A minibinder against a plastocyanin/azurin family copper-binding protein

A histidine, the kind of residue with which plastocyanins and azurins hold copper, sits in a loop at one end of a site built from beta strands. The target was a copper-binding protein of this family from Actinomycetes, possibly a single domain of it. All structures and binding outcomes below were computed, and none was measured in an assay.

Target sequence: MTETEYRIALPQTTLAPGAYTFTARNEGNAPHDLLIKGPGVDSARTEILPGGQEGRVTVTLQPGEYELWCSVGNHRANGMETTITVG

Starting design, a 94-residue minibinder: SYFFAVGLNPDGALALFFFARGGNIGFLAPPDLSRSERDRRIRNFIDELKKVFPEKKHRALLKELEAAMKEAAENPSEAAVERIMKAMSKLISA

The predicted pose of the binder on its target:
Amino acid sequence: MTETEYRIALPQTTLAPGAYTFTARNEGNAPHDLLIKGPGVDSARTEILPGGQEGRVTVTLQPGEYELWCSVGNHRANGMETTITVG
Amino acid sequence: SYFFAVGLNPDGALALFFFARGGNIGFLAPPDLSRSERDRRIRNFIDELKKVFPEKKHRALLKELEAAMKEAAENPSEAAVERIMKAMSKLISA
Repeated sequence: MTETEYRIALPQTTLAPGAYTFTARNEGNAPHDLLIKGPGVDSARTEILPGGQEGRVTVTLQPGEYELWCSVGNHRANGMETTITVG
Repeated sequence: SYFFAVGLNPDGALALFFFARGGNIGFLAPPDLSRSERDRRIRNFIDELKKVFPEKKHRALLKELEAAMKEAAENPSEAAVERIMKAMSKLISA
């Protein structure tokens, strides 16, 4: 509760199972990508996105917990990650 | 440095993630969410963005983003996602 102001604890919110298209856009100067991992999804990712670029990844989500993060440099360790619950 | 993503499924589930130094802001709306709860979650997402974009010049752009999110939740489509993407880009670039 005393962490960063930008962390949102999503209350027991779930997404429905099914096919999702995630469109990611990099508005910064550093490169970014979006990775998604969880039940039935092991290596879904966008390309590395330079600043001003966007990319898409389509995944089928099953009930369970998914991690979403950026793999570039130390971005994940610096907080570029989140989890979602599907169910 | 700002990075964001919008997720959509054909049944109308909508997810937004905003990744910034110091933290992340998220919004999730399954397709069976009541209108009142959906609008409350959209308002919460916008209120968190106000902390990142607190200046007067941001107010109209935050309202534009809020309207785009409400429309996408009511009428999901690739065009609705593009309107969110554009509104977010305008906000970040202001």

The binder's first strand paired through its backbone with target Thr21, Thr23 and Arg25. Its second and third strands and two of its helices contacted the surrounding surface. Each candidate carried several substitutions in the binder and was compared with the parent sequence, the best design up to that point.

Changing asparagine 9 to phenylalanine and arginine 41 to asparagine was predicted to diminish binding greatly. In the first strand, Phe9 kept the contact with target Tyr20 and added Phe22, but binder Leu8 lost its backbone hydrogen bond to target Thr21. In the first helix, Asn41 no longer bonded to target Thr13. The bulky ring may have unsettled the end of the strand pairing.

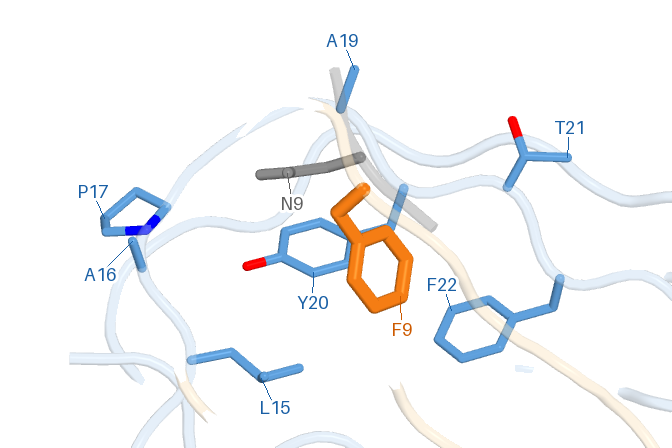
Asparagine 9 to phenylalanine near target Tyr20, Thr21 and Phe22, with the old side chain gray, the new one orange and target residues blue. Throughout, dashed lines are the polar contacts of just the one model drawn; the description keeps to bonds found in a majority of the models.

The combination of phenylalanine 4 to glutamate, proline 10 to methionine and lysine 51 to valine was expected to hurt. Glu4 preserved the first strand's backbone bond to target Arg25, but placed a negative charge beside target Glu27, where the ring had packed. Repulsion was a plausible cause, as positions 10 and 51 had little target contact before or after.

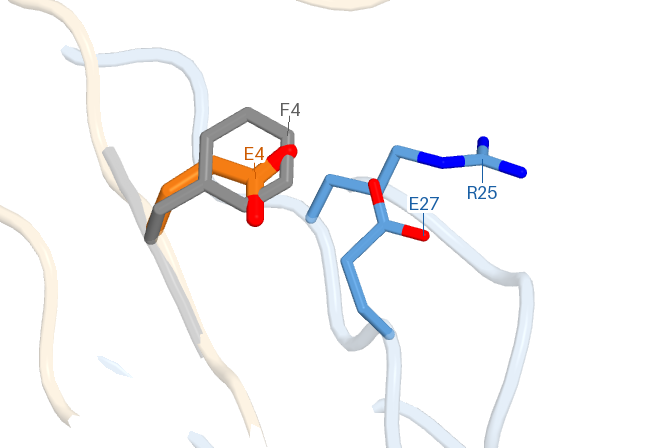
Phenylalanine 4 to glutamate beside target Arg25 and Glu27.

A candidate with alanine 5 to glycine and valine 6 to phenylalanine was expected to be a much weaker binder, and its placement on the target became uncertain. In the parent sequence, Ala5 lay against target Ala24 and Val6 paired with target Thr23. Glycine's flexibility and the loss of a strand-favoring valine could both have undermined this central stretch.

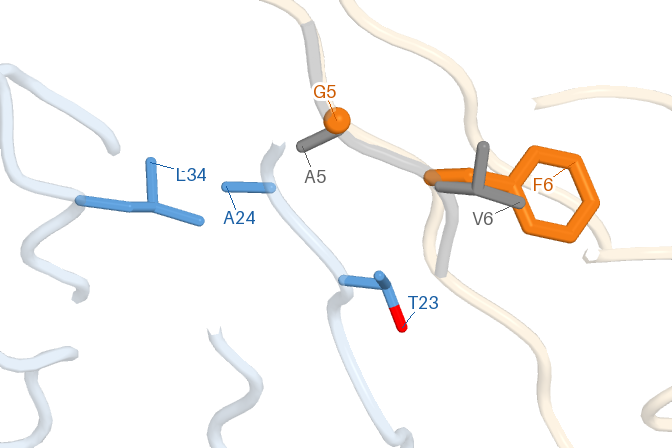
Valine 6 to phenylalanine and alanine 5 to glycine near target Thr23, Ala24 and Leu34.

Serine 1 to leucine, proline 10 to tryptophan and glycine 23 to leucine were together predicted to be deleterious. At the binder's tip, Leu1 replaced a hydrogen bond to target His32 with nonpolar contact. Trp10 only grazed the target, while Leu23 in the third strand rested on target Arg7. Several contacts appeared elsewhere, so the interface offered no clear explanation.

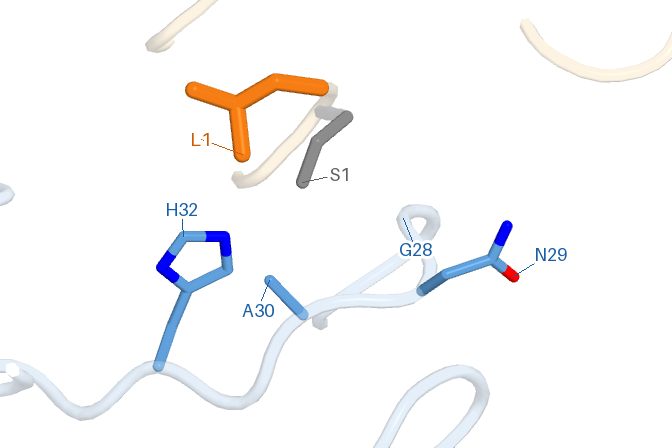
Serine 1 to leucine near target Gly28, Asn29 and His32.

Substituting alanine 13 to proline and arginine 41 to proline was predicted to diminish binding. Pro13 in the second strand largely withdrew from target Tyr20, and Pro41 lost the hold on target Thr13. More distant hydrogen bonds to target His32 and Gly79 also disappeared. Proline lacks a backbone NH and may have distorted the strand, the helix or both.

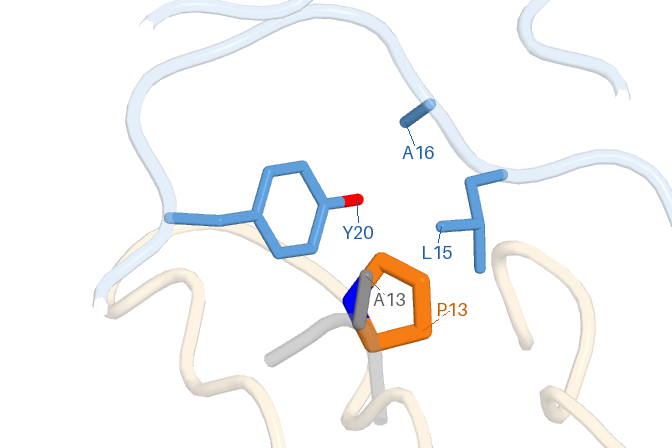
Alanine 13 to proline near target Leu15, Ala16 and Tyr20.

With phenylalanine 17 to tryptophan, glycine 22 to leucine and glutamate 48 to arginine, the design was expected to be a weaker binder. Phe17 in the second strand had covered target Leu68, Thr82 and Ile84. The larger Trp17 missed Leu68, suggesting a poorer fit to this mostly hydrophobic patch. Arg48 gave up the first helix's contact with target Ile8, and Leu22 made no lasting contact.

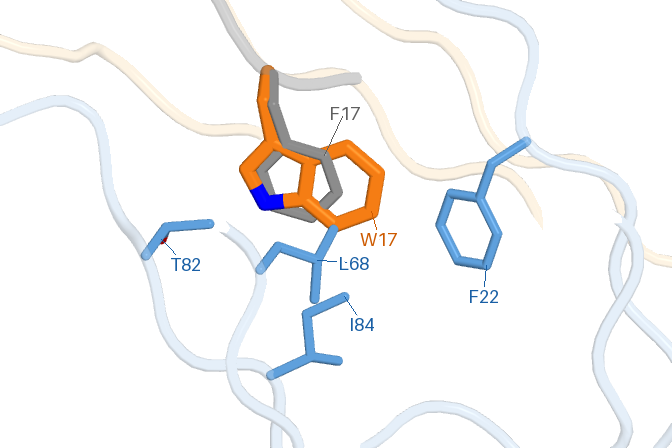
Phenylalanine 17 to tryptophan among target Phe22, Leu68, Thr82 and Ile84.

Leucine 14 to asparagine and phenylalanine 19 to tyrosine, both in the second strand, were predicted to be strongly deleterious, leaving no reliable bound arrangement. Phe19 had rested on target Met80, Glu81 and Thr82, where an added hydroxyl might have been hard to accommodate. Leu14 had scarcely met the target, so its replacement may have affected the binder's own fold.

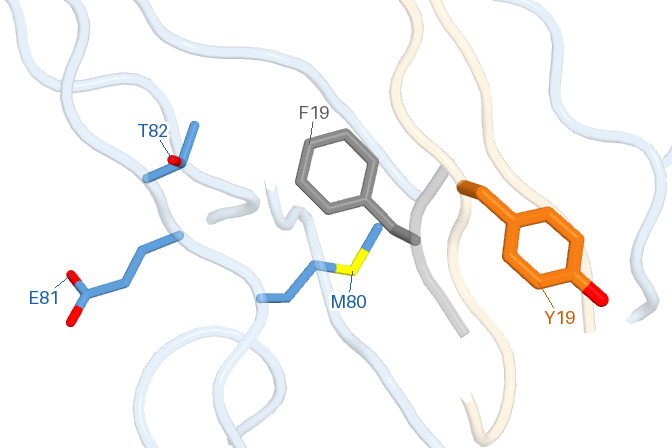
Phenylalanine 19 to tyrosine beside target Met80, Glu81 and Thr82.

Introducing alanine 5 to lysine, arginine 41 to glutamate and glutamate 82 to leucine was expected to hurt severely. No dependable complex emerged. Lysine put a long, charged chain where a methyl group had met target Ala24. The other substitutions removed the side chains that had bonded to target Thr13 and, from the third helix, formed a salt bridge with target Arg56. Any of these could have contributed.

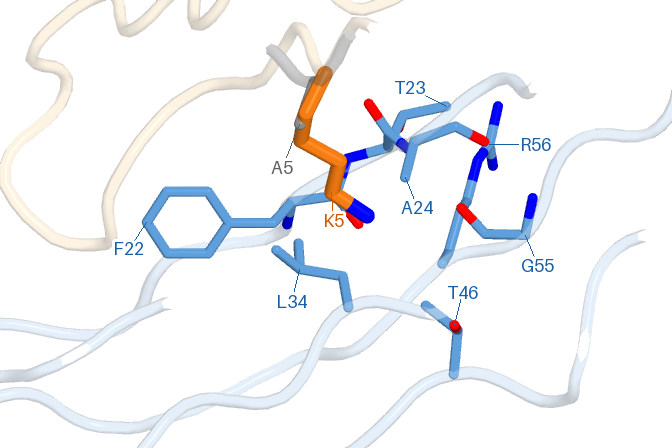
Alanine 5 to lysine, laid onto the parent sequence's pose, near target Phe22, Thr23, Ala24 and Leu34.

The pair phenylalanine 19 to methionine and asparagine 24 to glutamine was predicted to diminish binding. Met19 touched only target Met80, losing Glu81 and Thr82. In the third strand, Asn24 had bonded to the backbone of target Gly79 and Glu81; the longer Gln24 kept only the Glu81 bond and leaned on Thr82. The flat ring and shorter amide apparently matched this surface more closely.

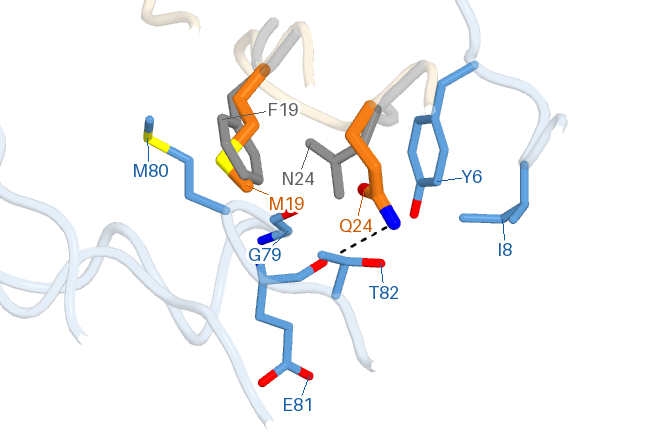
Asparagine 24 to glutamine and phenylalanine 19 to methionine near target Gly79, Met80, Glu81 and Thr82.

Exchanging leucine 8 to isoleucine and isoleucine 25 to leucine was predicted to be beneficial, and this candidate became the parent sequence. Ile8 retained the backbone bond to target Thr21, Leu25 in the third strand brushed target Arg7, and binder Phe17 reached target Phe22. These small shifts explained little, although beta-branched isoleucine may have steadied the pairing strand.

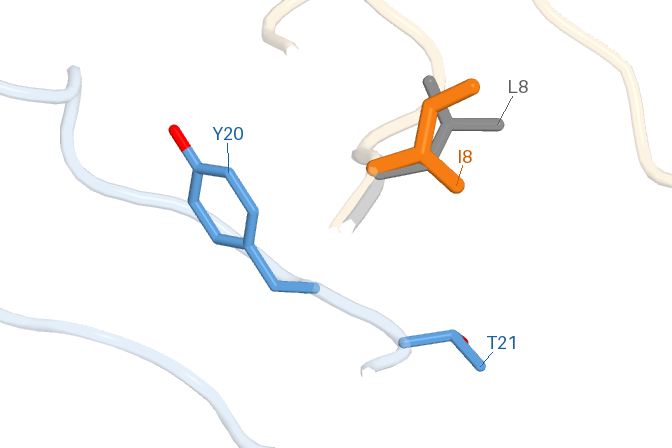
Leucine 8 to isoleucine beside target Tyr20 and Thr21.

Phenylalanine 4 to glutamate, this time with asparagine 9 to leucine, was expected to give a far weaker binder. Its position on the target could not be established. Glutamate again risked repulsion from target Glu27, while leucine removed the amide beside target Tyr20. Since the earlier Glu4 candidate had kept its pose, the accompanying substitution probably mattered too.

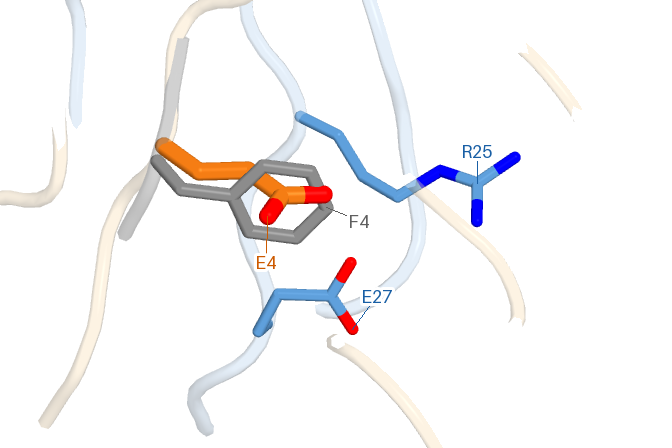
Phenylalanine 4 to glutamate near target Arg25 and Glu27.

Combining leucine 14 to lysine, arginine 41 to lysine and isoleucine 92 to leucine was predicted to diminish binding sharply, with no trustworthy pose. The substitutions at Arg41, beside target Thr13, and Ile92, against target Glu27, were conservative. Position 14 had now turned polar in two candidates that lost their pose, hinting at a structural role for its leucine.

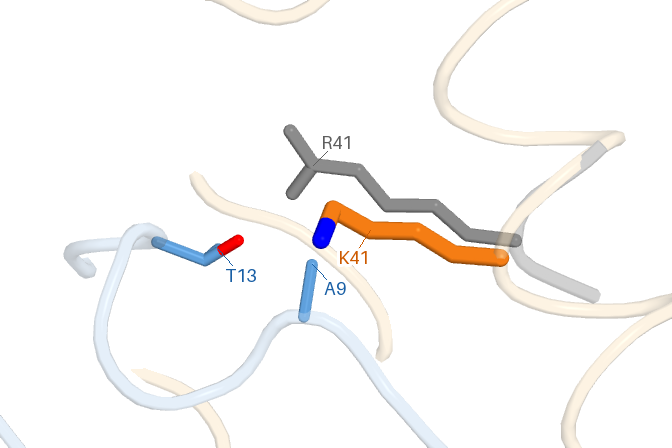
Arginine 41 to lysine, laid onto the parent sequence's pose, near target Ala9 and Thr13.

Valine 6 to glycine, phenylalanine 17 to tyrosine and glutamate 48 to phenylalanine were expected to hurt badly, and the binding mode was unresolved. Glycine may have loosened the pairing with target Thr23, while tyrosine brought a hydroxyl to a ring that had contacted target Phe22, Leu68, Thr82 and Ile84. Glu48 had no persistent target contact in this parent sequence.

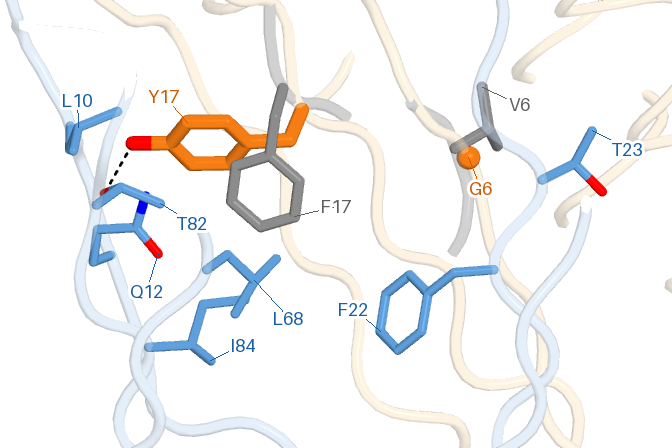
Phenylalanine 17 to tyrosine and valine 6 to glycine near target Phe22, Thr23, Leu68 and Ile84.

Alanine 13 to glycine with glycine 23 to lysine was predicted to boost binding, and both substitutions were carried forward. Gly13 eased away from target Tyr20, which gained a hydrogen bond from binder Asn9, and binder Pro30 settled against target Leu15. Removing the methyl group may have allowed this adjustment. Lys23 came only marginally into contact with target Glu5, though their opposite charges could have helped.

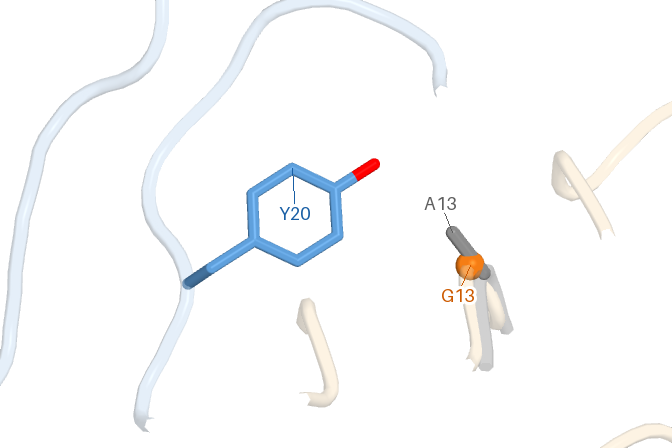
Alanine 13 to glycine beside target Tyr20.

A candidate carrying serine 1 to lysine and glutamate 82 to valine was predicted to be deleterious. Lys1 lost the bond to target His32 and merely skimmed Gly28 and Asn29. Val82 removed a like charge near target Glu54 but made no stable contact. Any relief from repulsion was apparently outweighed, perhaps by the lost bond or valine's poor fit in a helix.

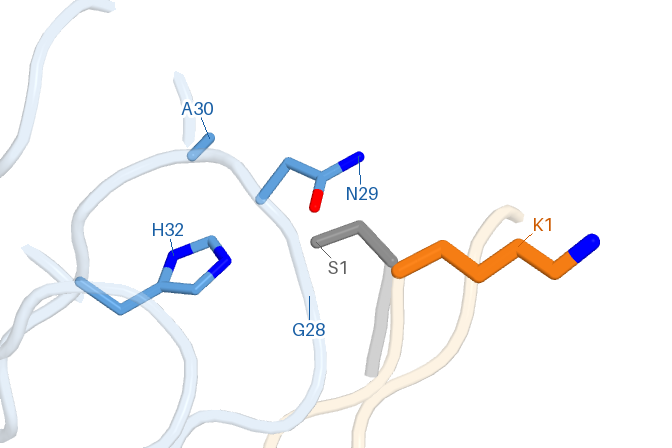
Serine 1 to lysine near target Gly28, Asn29 and His32.

Leucine 28 to methionine, glutamate 78 to methionine and isoleucine 92 to alanine were expected to help, and all were kept. In the third strand, Met28 held target Leu15 and Ile84 but released Leu10 and Thr13. In the third helix, Met78 traded a salt bridge with target Arg56 for packing against Thr21 and Arg56, while Ala92 still met target Glu27. Binder Ser1 lost its bond to target His32, and binder Arg41 stopped packing against target Thr13. The nonpolar cover from Met78 may have compensated, but its effect was not isolated.

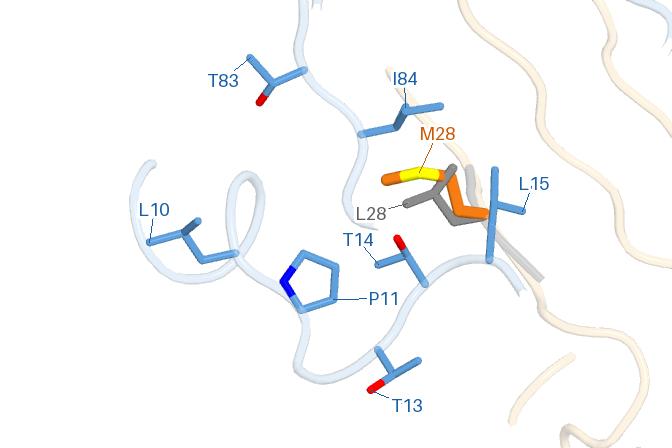
Leucine 28 to methionine near target Leu10, Thr13, Leu15 and Ile84.

That candidate was the best overall. It had a confidently modelled interface and was expected to be a much stronger binder than the starting design.

Final design: SYFFAVGINPDGGLALFFFARGKNLGFMAPPDLSRSERDRRIRNFIDELKKVFPEKKHRALLKELEAAMKEAAENPSMAAVERIMKAMSKLASA

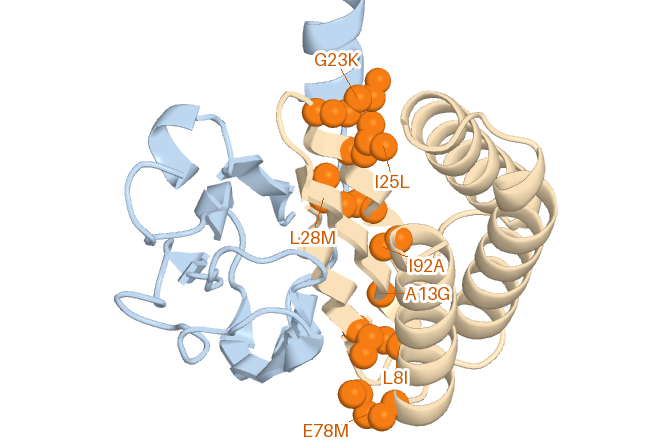
The final complex, with the target pale blue, the binder pale orange and side chains that differ from the start shown as orange spheres.

The predictions favored a binder strand paired with target Thr21, Thr23, Arg25, Glu27 and Gly28, with small Ala5 against target Ala24 and beta-branched residues at binder positions 6 and 8. Phenylalanines supplied broad packing: binder Phe3 near target His32, Leu34 and Met80, Phe4 over Arg25 and Glu27, Phe17 on Leu68, Thr82 and Ile84, and Phe19 on Met80 and Glu81. Short polar side chains suited the margins, with binder Asn9 bonding to target Tyr20, Asn24 to the Gly79 and Glu81 backbone, and Ser89 to Arg25 and Glu27. Binder methionines 28, 78 and 85 covered target Leu15, Thr21 and Thr23, respectively, and binder Glu82 paired with target Arg56.

The predictions disfavored negative charge beside target Glu27, glycine or bulky residues at binder positions 5 and 6, hydrophobic residues at 9, polar residues at 14, proline at 13 or 41, and replacement of Phe17 or Phe19. Because substitutions were always tested in groups, these preferences remained inferences.